How does a small protein grip a surface where greasy side chains lie among charged ones? That is the problem at this site on bacterial phosphoribosylglycinamide formyltransferase, where methionines, leucines and a tryptophan share space with arginines and acidic residues. The structures and outcomes described here are computed predictions, plausible but not verified by measurement.

Target sequence: MTLRLAVLASGTGSLLEAMIEQSLPIELVLVDRSCRAFDIARRANLSCVHQDRTFRKKDVTGREAYTRRTIAILKEHRIDLVAMAGFMTVFSPCMFEPDAFRMRILNTHPSLLPSFTGDNAVQDALDYGVKVSGFTIHWATADLDAGPIMTQESVKVLPGDTRESLHGRIKEGERALYPALLAELIRG

Starting minibinder: AMRQIAVGMISYLDPETVPGAEPKRKAREAKRLLREYKRTGDEAVGDALERVVRQFVSAHPAEVRRRA

Predicted structure:
């Protein structure tokens, strides 16, 4: 059985591009802002939705309203599985209720979780001085950067690495592994 | 769809690396049920697998901490 996949993105869309190159059947791309990932989806003739994130960081009610609109869109497209791929908006806990998308959202995080949670993980790893970093593919929960780990891959930190050079190599690994894992899940 | 997601999650899982005694026990049980389900195609076994996977997720240390 082929699961109906949605991809959520906020930026460059390099993971989305890798998924398209690997012929993943993508039912929907959703973005939370004007970004290159939206352009990639349109050029690939994929169904895509732009749902601007207009609430401020601490606006609990706005975050919940945004999250419920996102749930409605995903259900309208009969989405079975969600892949977050550089998606920057943090959902309200209601996304992870059993009748919403609990156990249905995958994420990739650019560190070896549980180390270096948060939105500055690559720089935090460099600042700490680790010799090995990497990325973690995991099921998302209401607890940010937590949840059952599917797999991890290590990436060596090289002399002279910057945030950009280390993150680039992490992304290279993610582009290889994340689409392949998704393909296995959605095709059975 | 949840059945297929559960199968995928457990297929990637090594129970022996799972943190916590209770989630590890659930992971081992899920792995046994997955093997039986693949061998037999028995939908009752598939139902049990799905139930145990939900229990596994709920028992994950991050989930337990959040609800405490």

Each trial makes one or more swaps in the binder and is compared with the parent sequence, the best design so far.

If R67→K were adopted, would it be worth keeping?

Prediction: Yes, binding improves, and the swap enters the parent sequence. Neither arginine nor lysine holds a steady target contact at this helix 3 position. Binder E63 gains a salt bridge to target R102, so the benefit may be indirect.

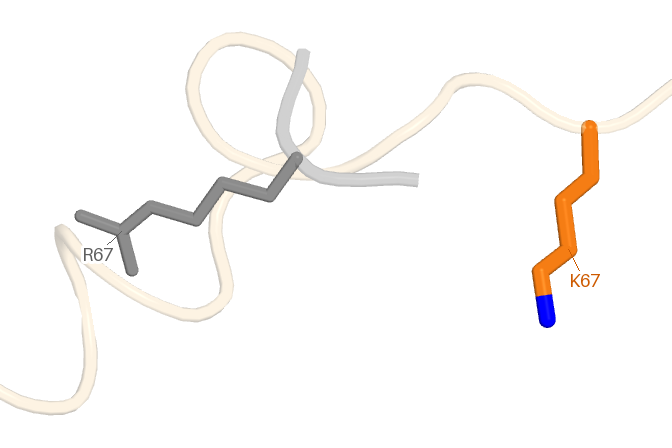
R67→K, with the old side chain gray and the new one orange; target residues, blue in other close-ups, are too distant to appear. These views use one predicted model apiece and draw its polar contacts as dashes; some don't hold up in repeat predictions, and the text doesn't count them.

Is M2→F bad news for binding?

Prediction: Yes, binding suffers badly. In helix 1, methionine nestles against target M103 and R104, which phenylalanine only grazes. A rigid ring probably cannot follow this surface as a flexible chain can, and added contacts from binder I5 and Y12 do not compensate.

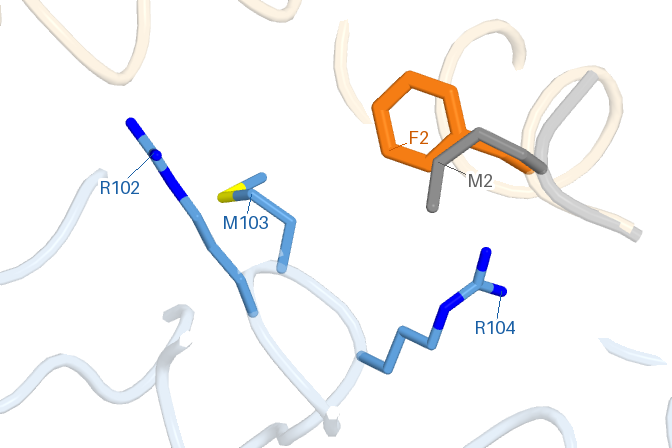
M2→F beside target R102, M103 and R104.

Which direction does affinity move with E50→I/S58→D?

Prediction: Downward. Both sit in helix 3, where position 50 has no lasting target contact either way. Aspartate 58 turns serine's hydrogen bond with target R102 into a salt bridge, but the binder shifts, its E63 loses that same arginine, and its A62 leaves target A146. The two acids may compete, though neither swap is tested alone.

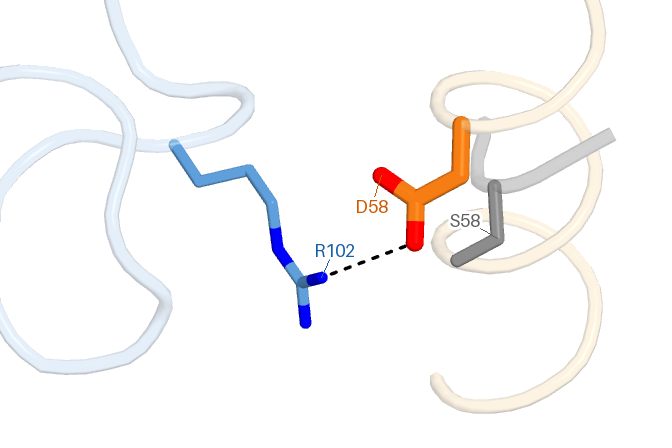
S58→D beside target R102.

Does M9→R/A62→E favour binding or disfavour it?

Prediction: It strongly disfavours it. In the parent sequence, M9 of helix 1 lies against target M103 and W139, and A62 of helix 3 against target A146. The variant cannot be placed reliably on the target. Putting charges at nonpolar contacts is a likely cause, but the blame cannot be divided.

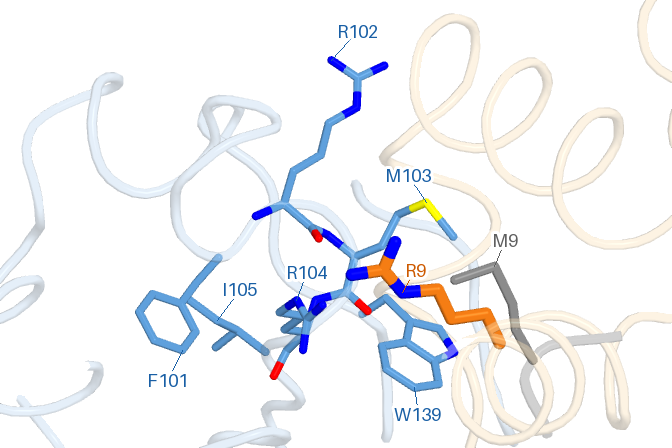
M9→R overlaid on the parent's placement, near target residues including M103 and W139.

Would A1→K be considered an affinity-maturing change?

Prediction: No, it erodes affinity. Alanine at the binder's tip rests against target D80. Lysine adds a salt bridge there and reaches target M1 and L3, yet binder A62 and E63 lose their hold on target A146 and R102. Those losses may outweigh the local gain.

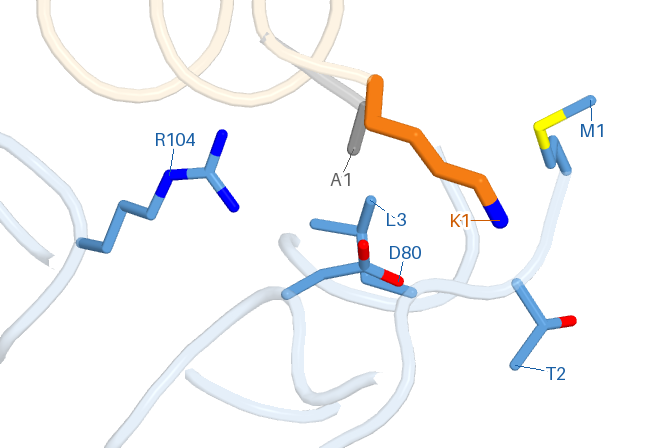
A1→K near target M1, L3 and D80.

Would M2→F/E63→D be worth keeping?

Prediction: No, binding declines. Phenylalanine loses target M103 and only brushes target R104, while the shorter acid at binder position 63 preserves the salt bridge to target R102. Given its showing alone, phenylalanine is the likelier liability.

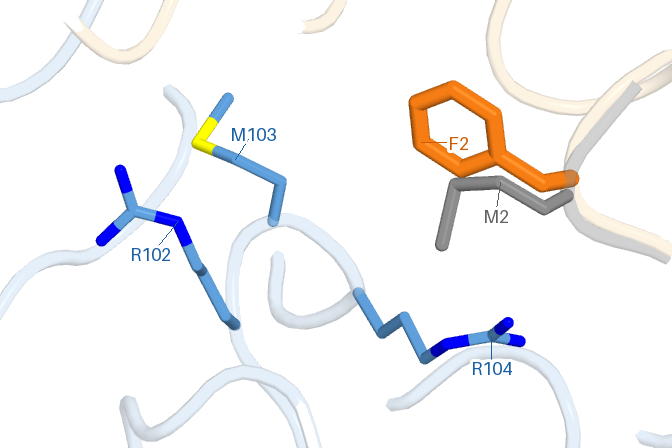
M2→F in the double swap, with target R102, M103 and R104.

Does Q4→R/Y12→H spell trouble for binding?

Prediction: Yes, binding suffers. In helix 1, glutamine 4 hydrogen-bonds to the backbone of target M1, L185 and I186, and arginine misses the L185 bond. Further along that helix, histidine keeps tyrosine's contact with target M150 and hydrogen bond to target E184, but loses target L181. Either loss could matter.

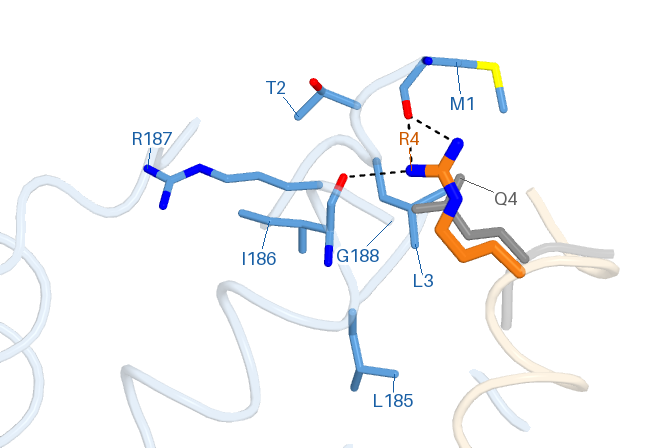
Q4→R among target M1, L3, L185, I186 and G188.

Which way does affinity go with D14→P?

Prediction: Sharply downward. This loop aspartate has no stable target partner, yet with proline no dependable bound arrangement emerges. Proline restricts the backbone and might disturb the loop, but the contacts do not explain the result.

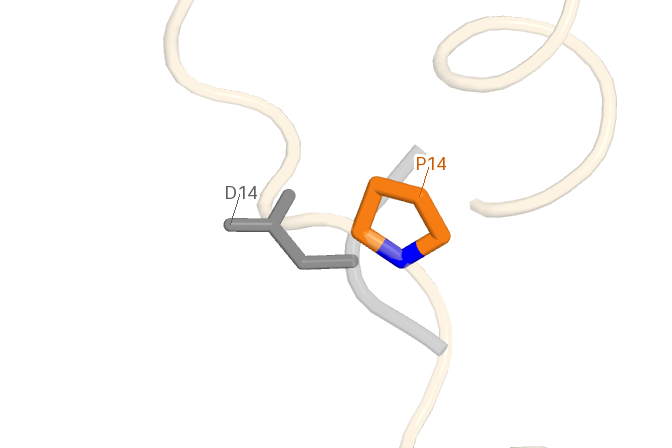
D14→P, with no target residue near enough to draw.

Is binding favoured or disfavoured by F56→Y?

Prediction: Disfavoured. Either ring on helix 3 sits against target P148, so the contacts reveal no cause. Tyrosine's hydroxyl may be costly to withdraw from water without a new partner.

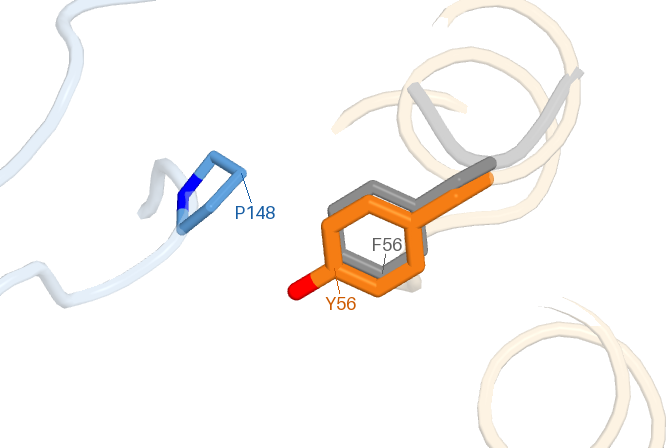
F56→Y beside target P148.

Would A1→H/I5→L count as affinity maturation?

Prediction: No, affinity erodes. The binder's first residue trades target D80 for target L3. In helix 1, isoleucine 5 touches target W139, whereas leucine meets target L3 and R104 instead. Different branching may cost useful packing against the tryptophan, although the swaps' effects cannot be separated.

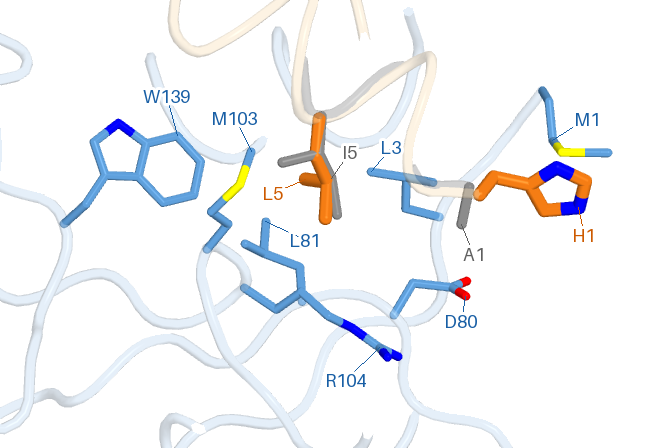
A1→H/I5→L near target L3, D80, R104 and W139.

If Q4→R/Y12→E were adopted, would it earn its place?

Prediction: No, binding declines steeply. The modelled complex is too uncertain to assign new contacts. Glutamine's backbone hydrogen bonds are at risk, and glutamate would bring negative charge to where tyrosine meets target M150, L181 and E184. Repulsion from E184 plausibly contributes.

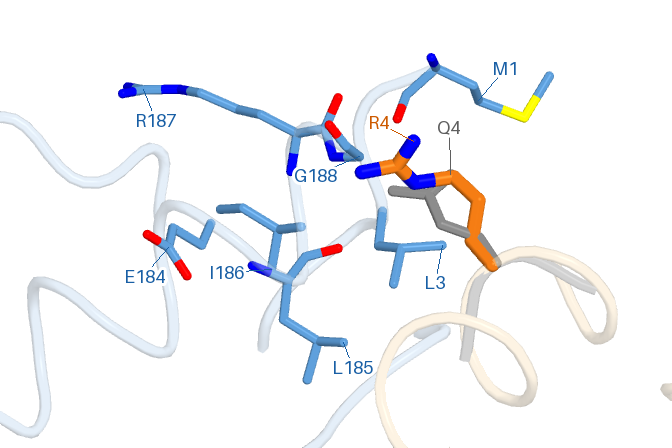
Q4→R overlaid on the parent's placement, near target M1, L185 and I186.

Is Y12→W/A62→L bad news for binding?

Prediction: Yes, binding weakens. Tryptophan keeps tyrosine's partners and adds target T151, but leucine only skims target D143 and A146, where alanine sat against the latter. The binder shifts, and its E63 loses the salt bridge to target R102. Extra bulk at either position may unseat it.

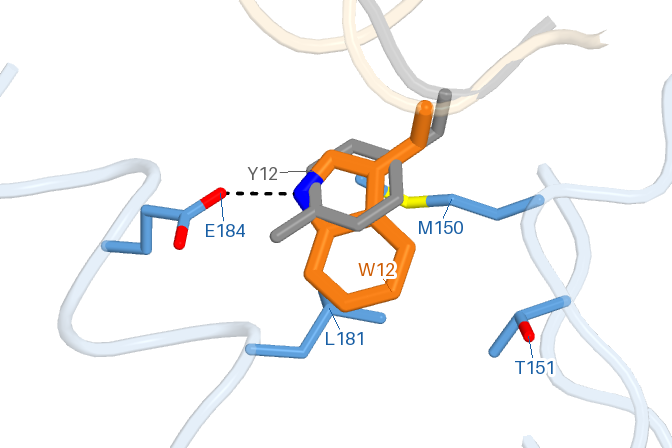
Y12→W with target M150, T151, L181 and E184.

Which direction does affinity move with D14→P/P61→E?

Prediction: Upward, and both swaps join R67→K in the parent sequence. Position 14 still has no steady target contact. In helix 3, glutamate 61 replaces a proline that also had none, and takes over from binder E63 in pairing with target R102. Binder R54, V64 and R65 gain contacts with target M103, A146 and D143 respectively, while binder A62 lets go of A146.

Since D14→P alone is predicted to be very harmful, P61→E probably drives the gain. It may both supply a well-placed charge and relieve the helix of a proline, which cannot donate a backbone hydrogen bond.

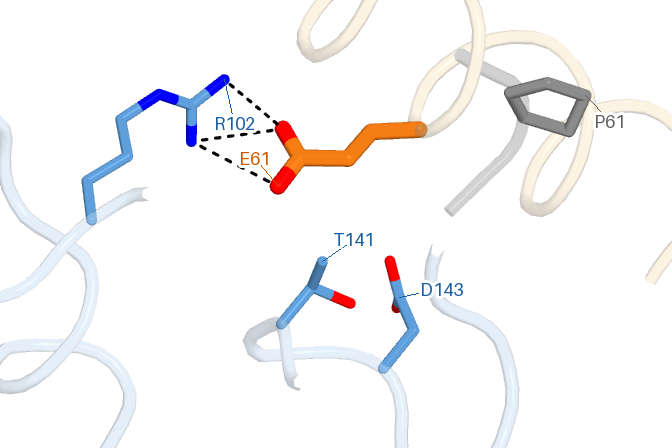
P61→E near target R102, T141 and D143.

Does Y12→H alone favour binding or disfavour it?

Prediction: Neither, it seems, and tyrosine stays. Histidine here preserves both the packing against target M150 and L181 and the hydrogen bond to target E184. This casts suspicion on Q4→R in the earlier pairing, though the parent sequence has since changed.

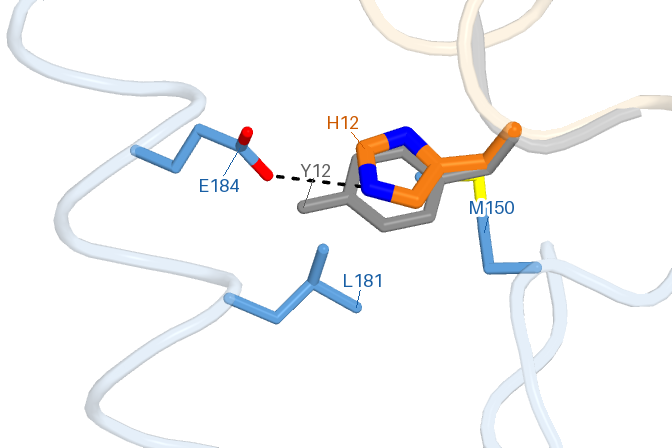
Y12→H with target M150, L181 and E184.

Would A68→R be an affinity-maturing swap?

Prediction: No, affinity stays about flat, and the swap is not kept. The terminal alanine has no regular partner, while arginine forms a salt bridge with target D143. At a chain end, the cost of ordering a long side chain may cancel the attraction.

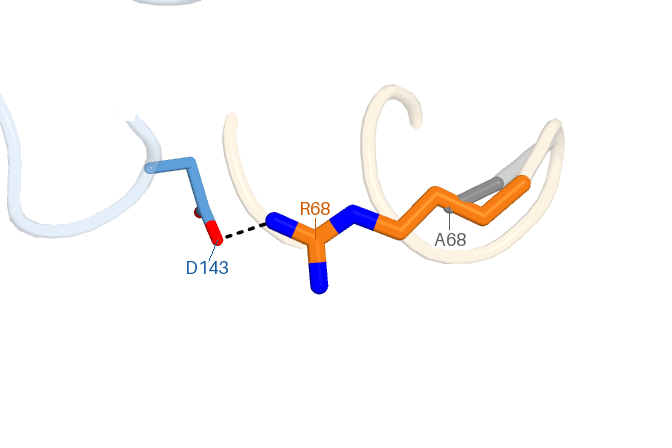
A68→R beside target D143.

Would V57→D be worth adopting?

Prediction: Not especially; binding barely changes, so valine remains. Aspartate keeps this helix 3 position's contact with target M103 and adds a salt bridge to target R102. However, binder S58 loses its hydrogen bond to that arginine, binder R54 leaves M103, and binder E61 comes near the like-charged target D143. Gains and losses appear to cancel.

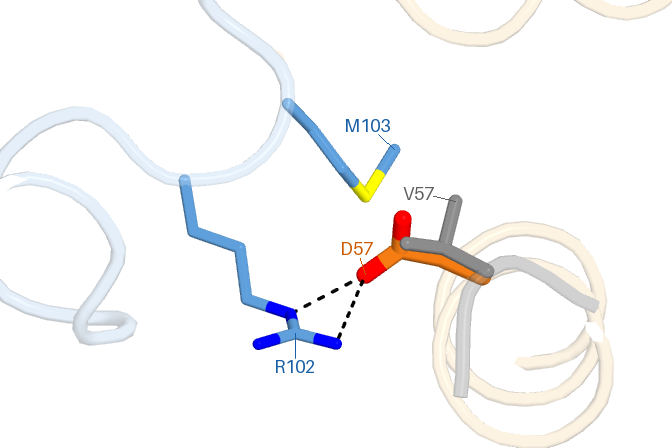
V57→D beside target R102 and M103.

Is H60→F bad news for binding?

Prediction: No, it is neutral news, and histidine is retained. Both rings lie against target G147 and P148 from helix 3, suggesting that a flat shape matters more here than polarity.

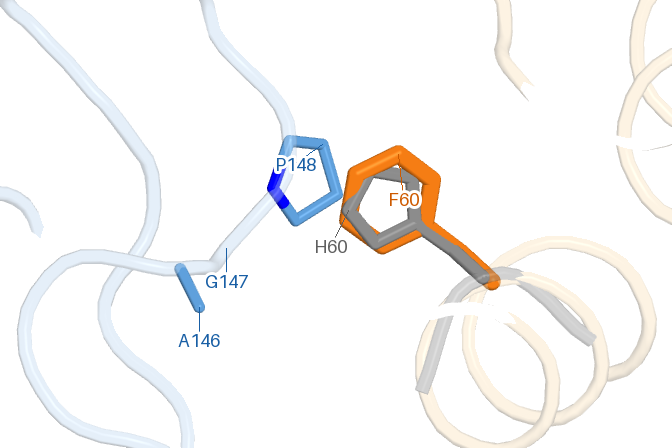
H60→F near target A146, G147 and P148.

Which design comes out best overall?

Prediction: The one carrying D14→P/P61→E/R67→K, which is expected to bind far better than the start and has a confidently modelled interface.

Final sequence: AMRQIAVGMISYLPPETVPGAEPKRKAREAKRLLREYKRTGDEAVGDALERVVRQFVSAHEAEVRRKA

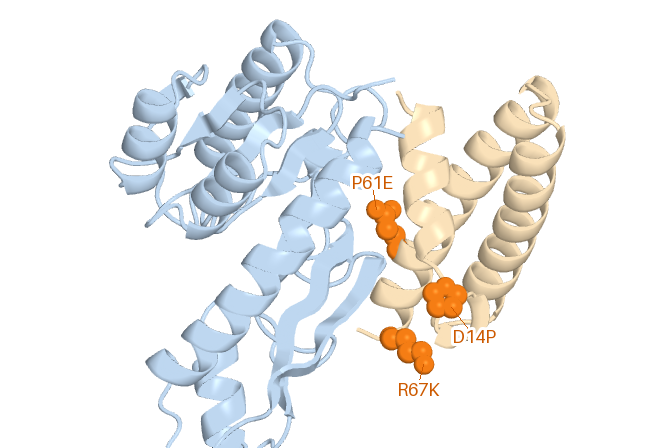
The final complex, with the target pale blue, the binder pale orange and the side chains changed by D14→P/P61→E/R67→K as orange spheres.

What does this target want from a binder?

On helix 1, the predictions favour flexible methionine at position 2 against target M103 and R104, glutamine at 4 for hydrogen bonds to the target backbone, and nonpolar I5 and M9 against target W139. Position 12 suits tyrosine or histidine, rings that cover target M150 and L181 while hydrogen-bonding to target E184.

On helix 3, they favour phenylalanine at 56 and a ring at 60 around target P148, with glutamate at 61 facing target R102. Binder R54 and V57 meet target M103, V64 meets target A146, and R65 pairs with target D143.

They argue against phenylalanine at 2, tyrosine at 56, lysine at 1, and proline at 14 without glutamate at 61. Paired swaps also caution, less conclusively, against arginine at 4 or 9 and against acids or extra bulk at 12 and 62. A new salt bridge is no guarantee of tighter predicted binding, especially when existing contacts are lost along the way.